Engineer: The target is the pyrophosphatase PpaX, or possibly one domain of it, and the binder is a 64-residue minibinder.

Target sequence: MNRAALFDVDGTLADTNHLHVVCWWEALRQAGHDVAMHDIHRAIGLPGEDLLAHLLGDDRDTSEDDGLSAAHTTLYGTYFDRLPPLASAAGLLRELDRRGWRVVLVTSARGDELDALRRAVDADDAITATASSDDVDKGKPAPDPVRHALDLADAPARGAVLVGDTVWDMQAGSRADVACVGLLCGGIPRRDLEGAGARAVYRHPADLLAHLDTSPFAGHTA

Starting binder: MREVYEAVKKDPELGLKEAELVSESEHMIIFKLRTEDSDITVTLGRAEIKGKPLYNLDIYEKLR

Predicted structure:
Amino acid sequence: MNRAALFDVDGTLADTNHLHVVCWWEALRQAGHDVAMHDIHRAIGLPGEDLLAHLLGDDRDTSEDDGLSAAHTTLYGTYFDRLPPLASAAGLLRELDRRGWRVVLVTSARGDELDALRRAVDADDAITATASSDDVDKGKPAPDPVRHALDLADAPARGAVLVGDTVWDMQAGSRADVACVGLLCGGIPRRDLEGAGARAVYRHPADLLAHLDTSPFAGHTA
Amino acid sequence: MREVYEAVKKDPELGLKEAELVSESEHMIIFKLRTEDSDITVTLGRAEIKGKPLYNLDIYEKLR
Repeated sequence: MNRAALFDVDGTLADTNHLHVVCWWEALRQAGHDVAMHDIHRAIGLPGEDLLAHLLGDDRDTSEDDGLSAAHTTLYGTYFDRLPPLASAAGLLRELDRRGWRVVLVTSARGDELDALRRAVDADDAITATASSDDVDKGKPAPDPVRHALDLADAPARGAVLVGDTVWDMQAGSRADVACVGLLCGGIPRRDLEGAGARAVYRHPADLLAHLDTSPFAGHTA
Repeated sequence: MREVYEAVKKDPELGLKEAELVSESEHMIIFKLRTEDSDITVTLGRAEIKGKPLYNLDIYEKLR
């Protein structure tokens, strides 16, 4: 049975959540929306349209959505050449690859943003595949991206572990019947990650790497 | 915005050793310029929200 290690990227392998927060905050502010950064942070991880619906409501002026998303992308492009990895993110992926896990990224990022994230994480040699938003109709918290990642890994849900930093990750993995690990480094409290389905919670990639032998990854011997 | 990159790339007074187009979309262009001493990343963007423009220009230099 093949084993899959499924990884979110923003807030999980790259320390980028707050860059997104500031870029959305500025885009929203220029359109006249006074949205607290705390609320924006809690919405990071949702696809852009779902993020806007979450923050502004279903009854918002949806004719603004494309402009707001473009403004966010324009501002976020400032950082493409200097996205910071989380410490030991590359080492974690390489160690799982060495242990025989098929590593698959599960991300809403695509195109040049995905390329920038992959450069920042710098572990392409250990990554089997990427399940990007281009490949599915529904984003997290729907299970669709996780199921697609399982297909790319040729692995069953029971042979996989999903690592993420948001409640959206935990919900998507749980809905796909995949064991979920939460990381605190994205800024979501332990209680919320556990309530959304995290089986175990670690501080960041280095912490998970140091404790792999007692983690959900230890329950899946080759 | 590609015209800016092409003009910068061809300017002999900038002393460029190399120029590379990193990203191009409807709303954004990112390019890198290599000089004798540094790598320069330029981000140039424009978006529009209900007829109101947003512009982004960022120039980030990393010395070698």

Where do they meet?

Analyst: The binder's strands and loops lie against a mostly helical surface, centred on target residues A70 to R82 and flanked by Q30, A31, E64 and D112. Every structure and binding change here is a computed prediction, not an observation.

Engineer: Binder loop residue A47 rests against target A70 and A71. Does A47→V show enhanced affinity over the starting design?

Analyst: No, predicted affinity is diminished. The mutant has no reliable placement, perhaps because branched valine fits poorly so close to the helix.

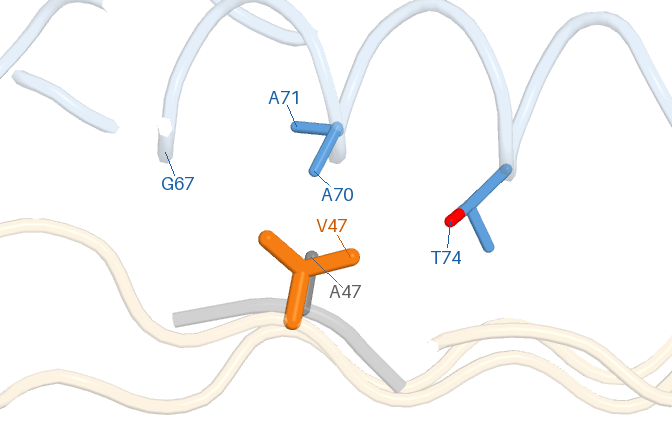
A47→V near target A70 and A71, with the old side chain gray, the new one orange and target residues blue. Each close-up shows one of several predicted models, with close polar atoms joined by dashes; a bond that most other predictions lack is treated as absent in the text.

Engineer: Binder G45 grazes target T74, while K50 forms a salt bridge with target D61 and touches E64. How does G45→A + K50→V affect the favourability of binding?

Analyst: It goes down in the prediction, and the pose is uncertain. Valine cannot pair with an acid, though the added methyl at 45 could also be responsible.

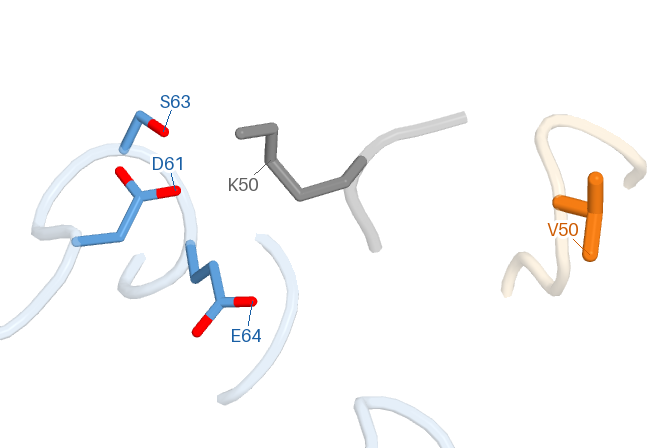
K50→V laid onto the earlier design's pose, near target D61 and E64.

Engineer: Binder S23 hydrogen-bonds to target D112, and D58 touches target T78 and pairs with R82. Would you call S23→D + D58→T a stronger or weaker binder?

Analyst: Weaker, as modelled, with no dependable pose. Aspartate may repel D112, and threonine gives up a salt bridge. Either could matter.

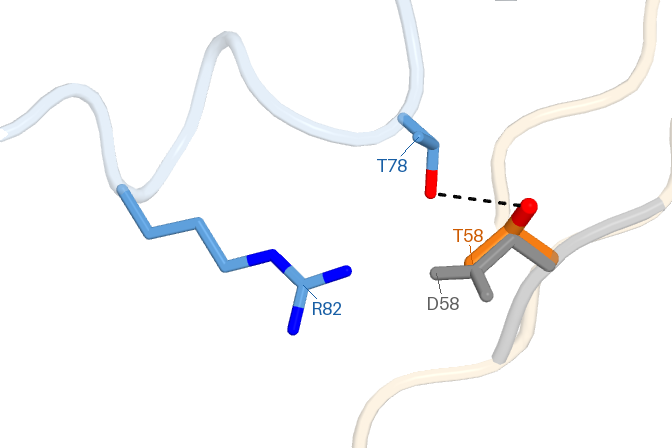
D58→T near target T78 and R82.

Engineer: Binder I30, on the second strand, lies against target G77 and F80. Does I30→E push affinity up or down?

Analyst: Down, computationally, and no clear pose emerges. A glycine and an aromatic ring offer a charge little compensation for losing water.

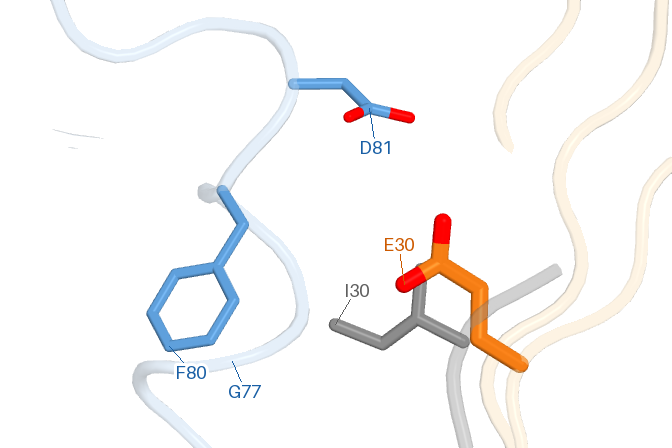
I30→E near target G77, F80 and D81.

Engineer: Binder T43, on the third strand, touches target T78, while loop residue P53 has no steady contact. Predict the consequence of T43→F + P53→R for engagement.

Analyst: Probably weaker engagement, and the predicted placement is unreliable. Phenylalanine may crowd the helix, or losing proline may loosen the loop.

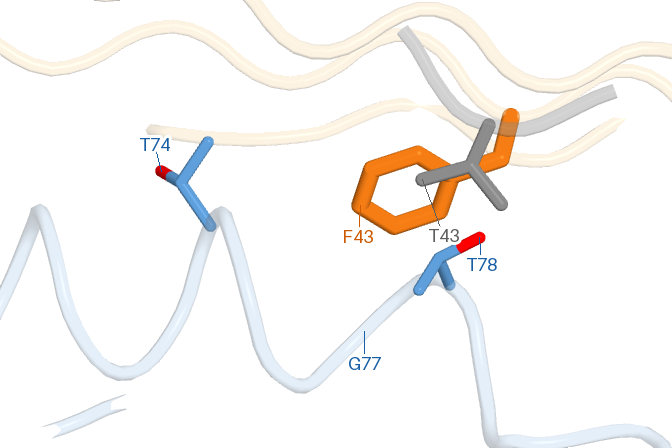
T43→F near target T74, G77 and T78.

Engineer: Binder N56, on the fourth strand, hydrogen-bonds to target T78 and the backbone of T74. Does N56→K enhance affinity?

Analyst: No, it is predicted to diminish, without a trustworthy pose. A long, charged side chain probably suits this uncharged patch poorly.

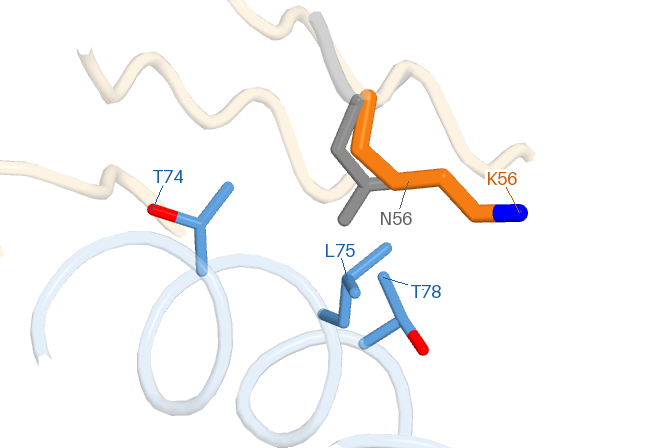
N56→K near target T74, L75 and T78.

Engineer: Binder H27 contacts target A70, and N56 has those same hydrogen bonds. How does H27→N + N56→V affect favourability?

Analyst: It goes up in the model, so this mutant becomes the incumbent. V56 nestles against target T74 and L75, while N27 only brushes T74. Compact nonpolar contact may serve better than hydrogen bonds here, although the substitutions are not separated.

Elsewhere, binder M28 gains target T74, I49 shifts from G67 and L68 toward Q30, and K50 trades its D61 salt bridge for a hydrogen bond to the backbone of A31.

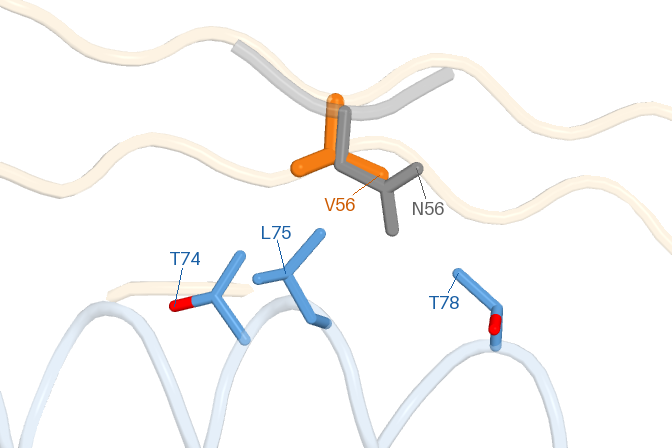
N56→V near target T74, L75 and T78.

Engineer: Binder K50 now holds target A31 and pairs with E64, while R46 skims T74. Is R46→M + K50→Y stronger or weaker?

Analyst: Far weaker, by prediction, with no settled pose. Tyrosine cannot keep the salt bridge, and both substitutions remove positive charge, which may matter near an acid.

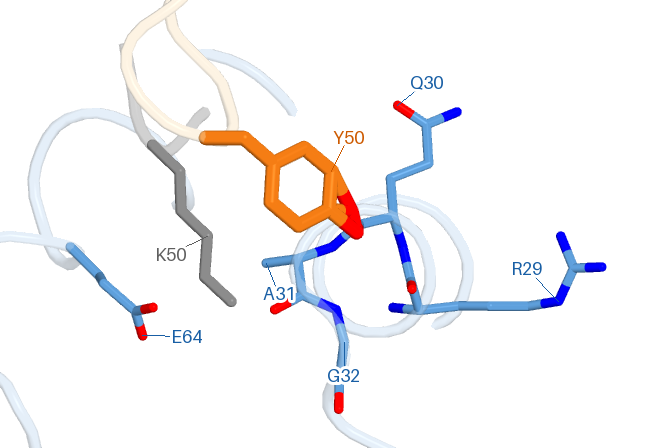
K50→Y near target Q30, A31 and E64.

Engineer: With binder K50 still on target A31 and E64, and D58 on T78 and R82, which way does K50→I + D58→L push affinity?

Analyst: Sharply down in the calculation, leaving the placement doubtful. Both residues lose their ability to form salt bridges, a plausible cause, but their shares are unknown.

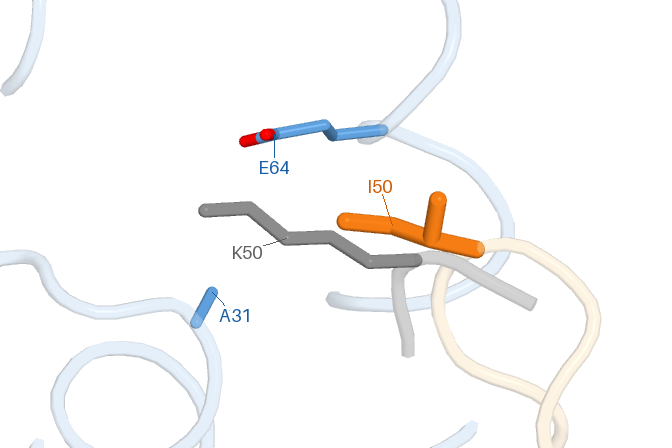
K50→I laid onto the earlier design's pose, near target A31 and E64.

Engineer: Binder A47 still sits against target A70 and A71. Predict what A47→P does to engagement.

Analyst: Probably much stronger engagement, making this the incumbent. P47 keeps both alanines and adds target T74, though binder M28 loses F80. Since valine was predicted to hurt, extra nonpolar bulk cannot be the whole explanation. Proline's ring may fit more closely and hold the loop in a suitable shape.

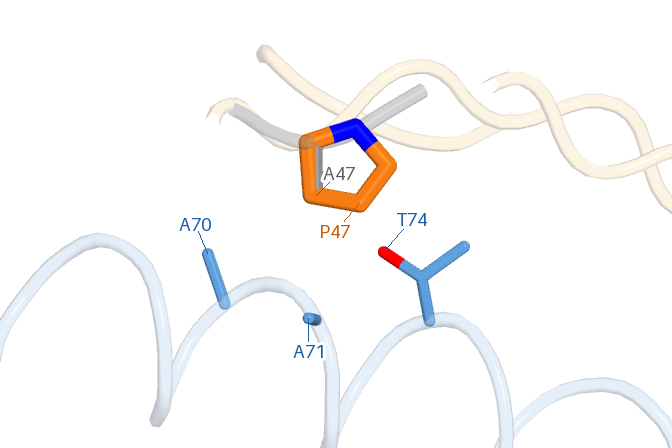
A47→P near target A70, A71 and T74.

Engineer: Binder E48 hardly reaches target G67, while I49 lies against Q30, A31 and A71. Does E48→A + I49→M enhance affinity?

Analyst: No, predicted affinity is greatly diminished, and the pose is unresolved. Flexible methionine may fill the space between helices less well than isoleucine, but losing the glutamate could contribute.

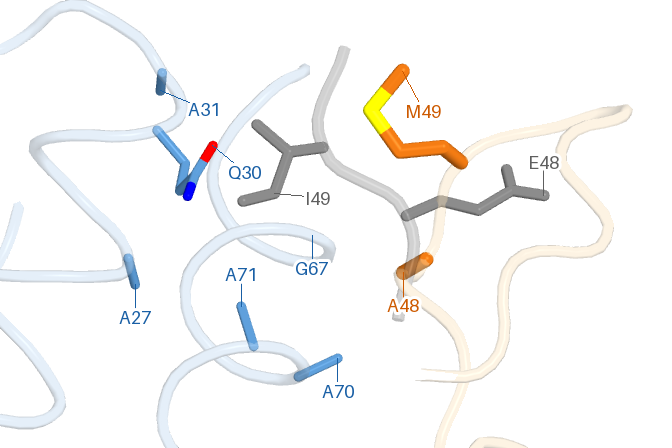
E48→A + I49→M laid onto the earlier design's pose, near target Q30, A31, G67 and A71.

Engineer: Binder M28 currently contacts target T74. How does M28→F affect favourability?

Analyst: It is essentially unaffected in the model, so the incumbent keeps methionine. F28 reaches target T73, T74 and F80, yet the broader contact brings no clear gain.

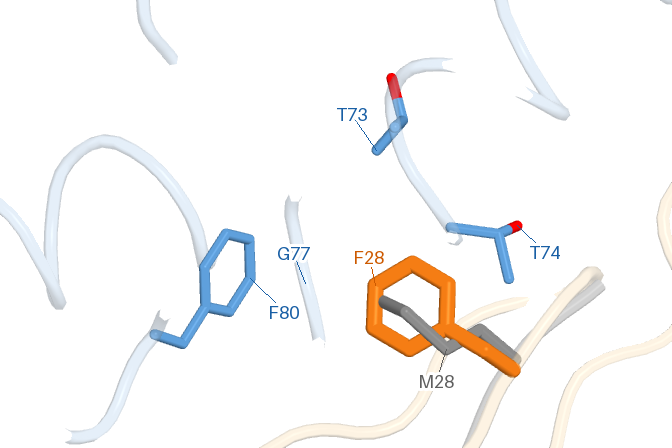
M28→F near target T73, T74 and F80.

Engineer: On the binder's first strand, V22 just brushes target D112 and S25 has no steady contact. Is V22→L + S25→N stronger or weaker?

Analyst: Stronger, as predicted, and both are carried forward. L22 leans against target D81, while N25 still has no steady partner. Leucine's longer reach may help, but its effect is not isolated.

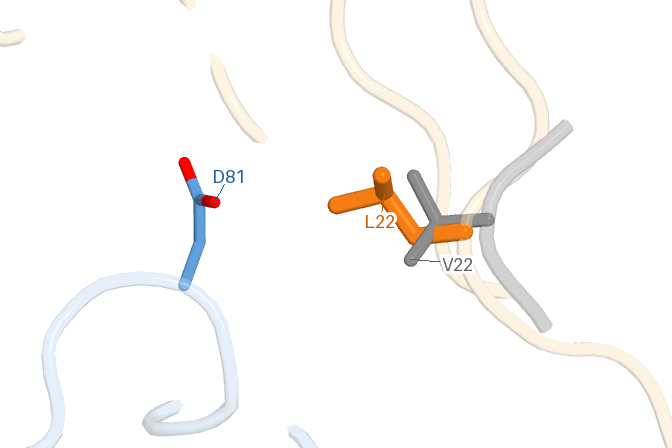
V22→L near target D81.

Engineer: So binder L22 touches target D81, and I49 touches Q30, A31 and A71. Does L22→I + I49→L move affinity up or down?

Analyst: Down, in the prediction. I22 only skims target D81, D112 and R119. L49 keeps Q30 and A31 but exchanges A71 for G67 and L68. Binder S23 gains F80, while K50 loses E64, salt bridge included. These residues are isomers, so the likely issue is where each side chain branches.

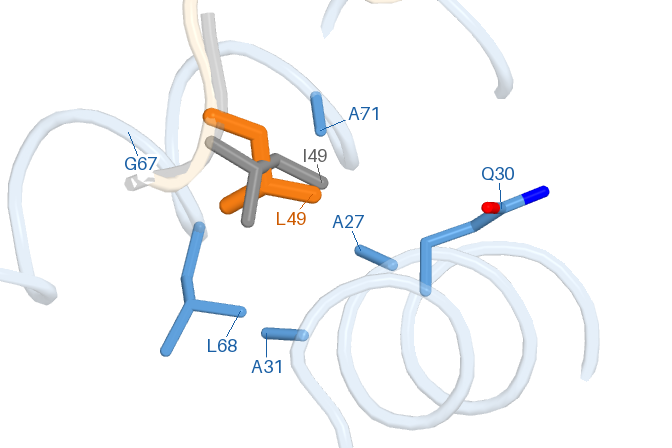
I49→L near target Q30, A31, G67, L68 and A71.

Engineer: Binder S23 hydrogen-bonds to target D112, and loop residue T35 has no steady contact. Predict the consequence of S23→V + T35→F.

Analyst: Probably stronger engagement, giving a new incumbent. V23 gives up the hydrogen bond but lies against target F80 and D112, and binder M28 gains G77. Valine may suit the aromatic ring without bringing a like charge toward D112. F35 makes no steady contact, so the interface cannot explain any part it plays.

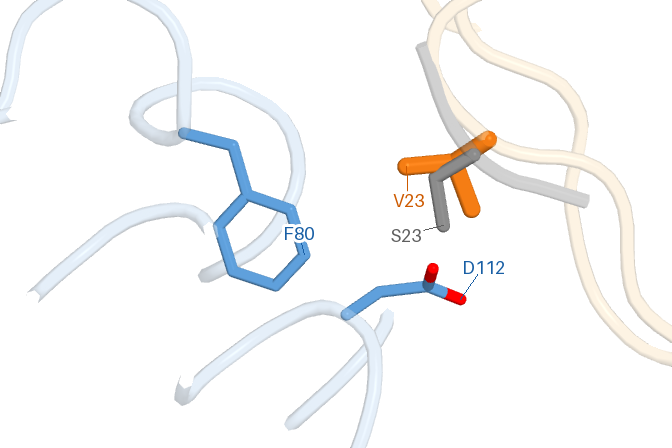
S23→V near target F80 and D112.

Engineer: Which design is best overall?

Analyst: That last mutant, with V22→L + S23→V + S25→N + H27→N + T35→F + A47→P + N56→V. It is predicted to bind far better than the start, with a confidently modelled interface.

Final binder: MREVYEAVKKDPELGLKEAELLVENENMIIFKLRFEDSDITVTLGRPEIKGKPLYVLDIYEKLR

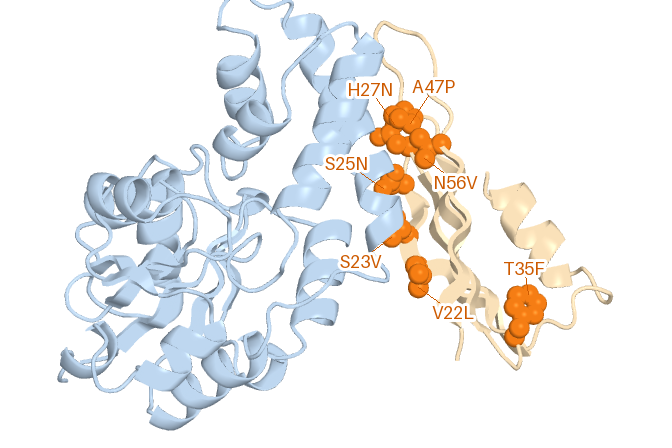
The final complex, with the target pale blue, the binder pale orange and side chains that differ from the start as orange spheres.

Engineer: What does this target want from a binder?

Analyst: The predictions favour closely fitted nonpolar side chains along its central helix. Binder P47 covers target A70, A71 and T74, V56 meets T74 and L75, and I30 lies over G77 and F80. Position 28 accepts methionine or phenylalanine. The favoured design also has L22 against D81, V23 against F80, and I49 between A31 and A71.

Around that core, the predictions favour keeping polar partners: binder K50 for target E64 and the A31 backbone, and K32 and T41 for D81, though those last two were never varied. Binder T43 and D58 touch T78, and Y60 rests on R82. D58 ends without its salt bridge, so its need for charge is uncertain.

The clearest things to avoid are glutamate at 30, lysine at 56 and valine at 47, each unfavourable alone. Aspartate at 23 and replacements of T43, I49, K50 or D58 also fare worse in the predictions, but only in paired substitutions, so those warnings are less certain.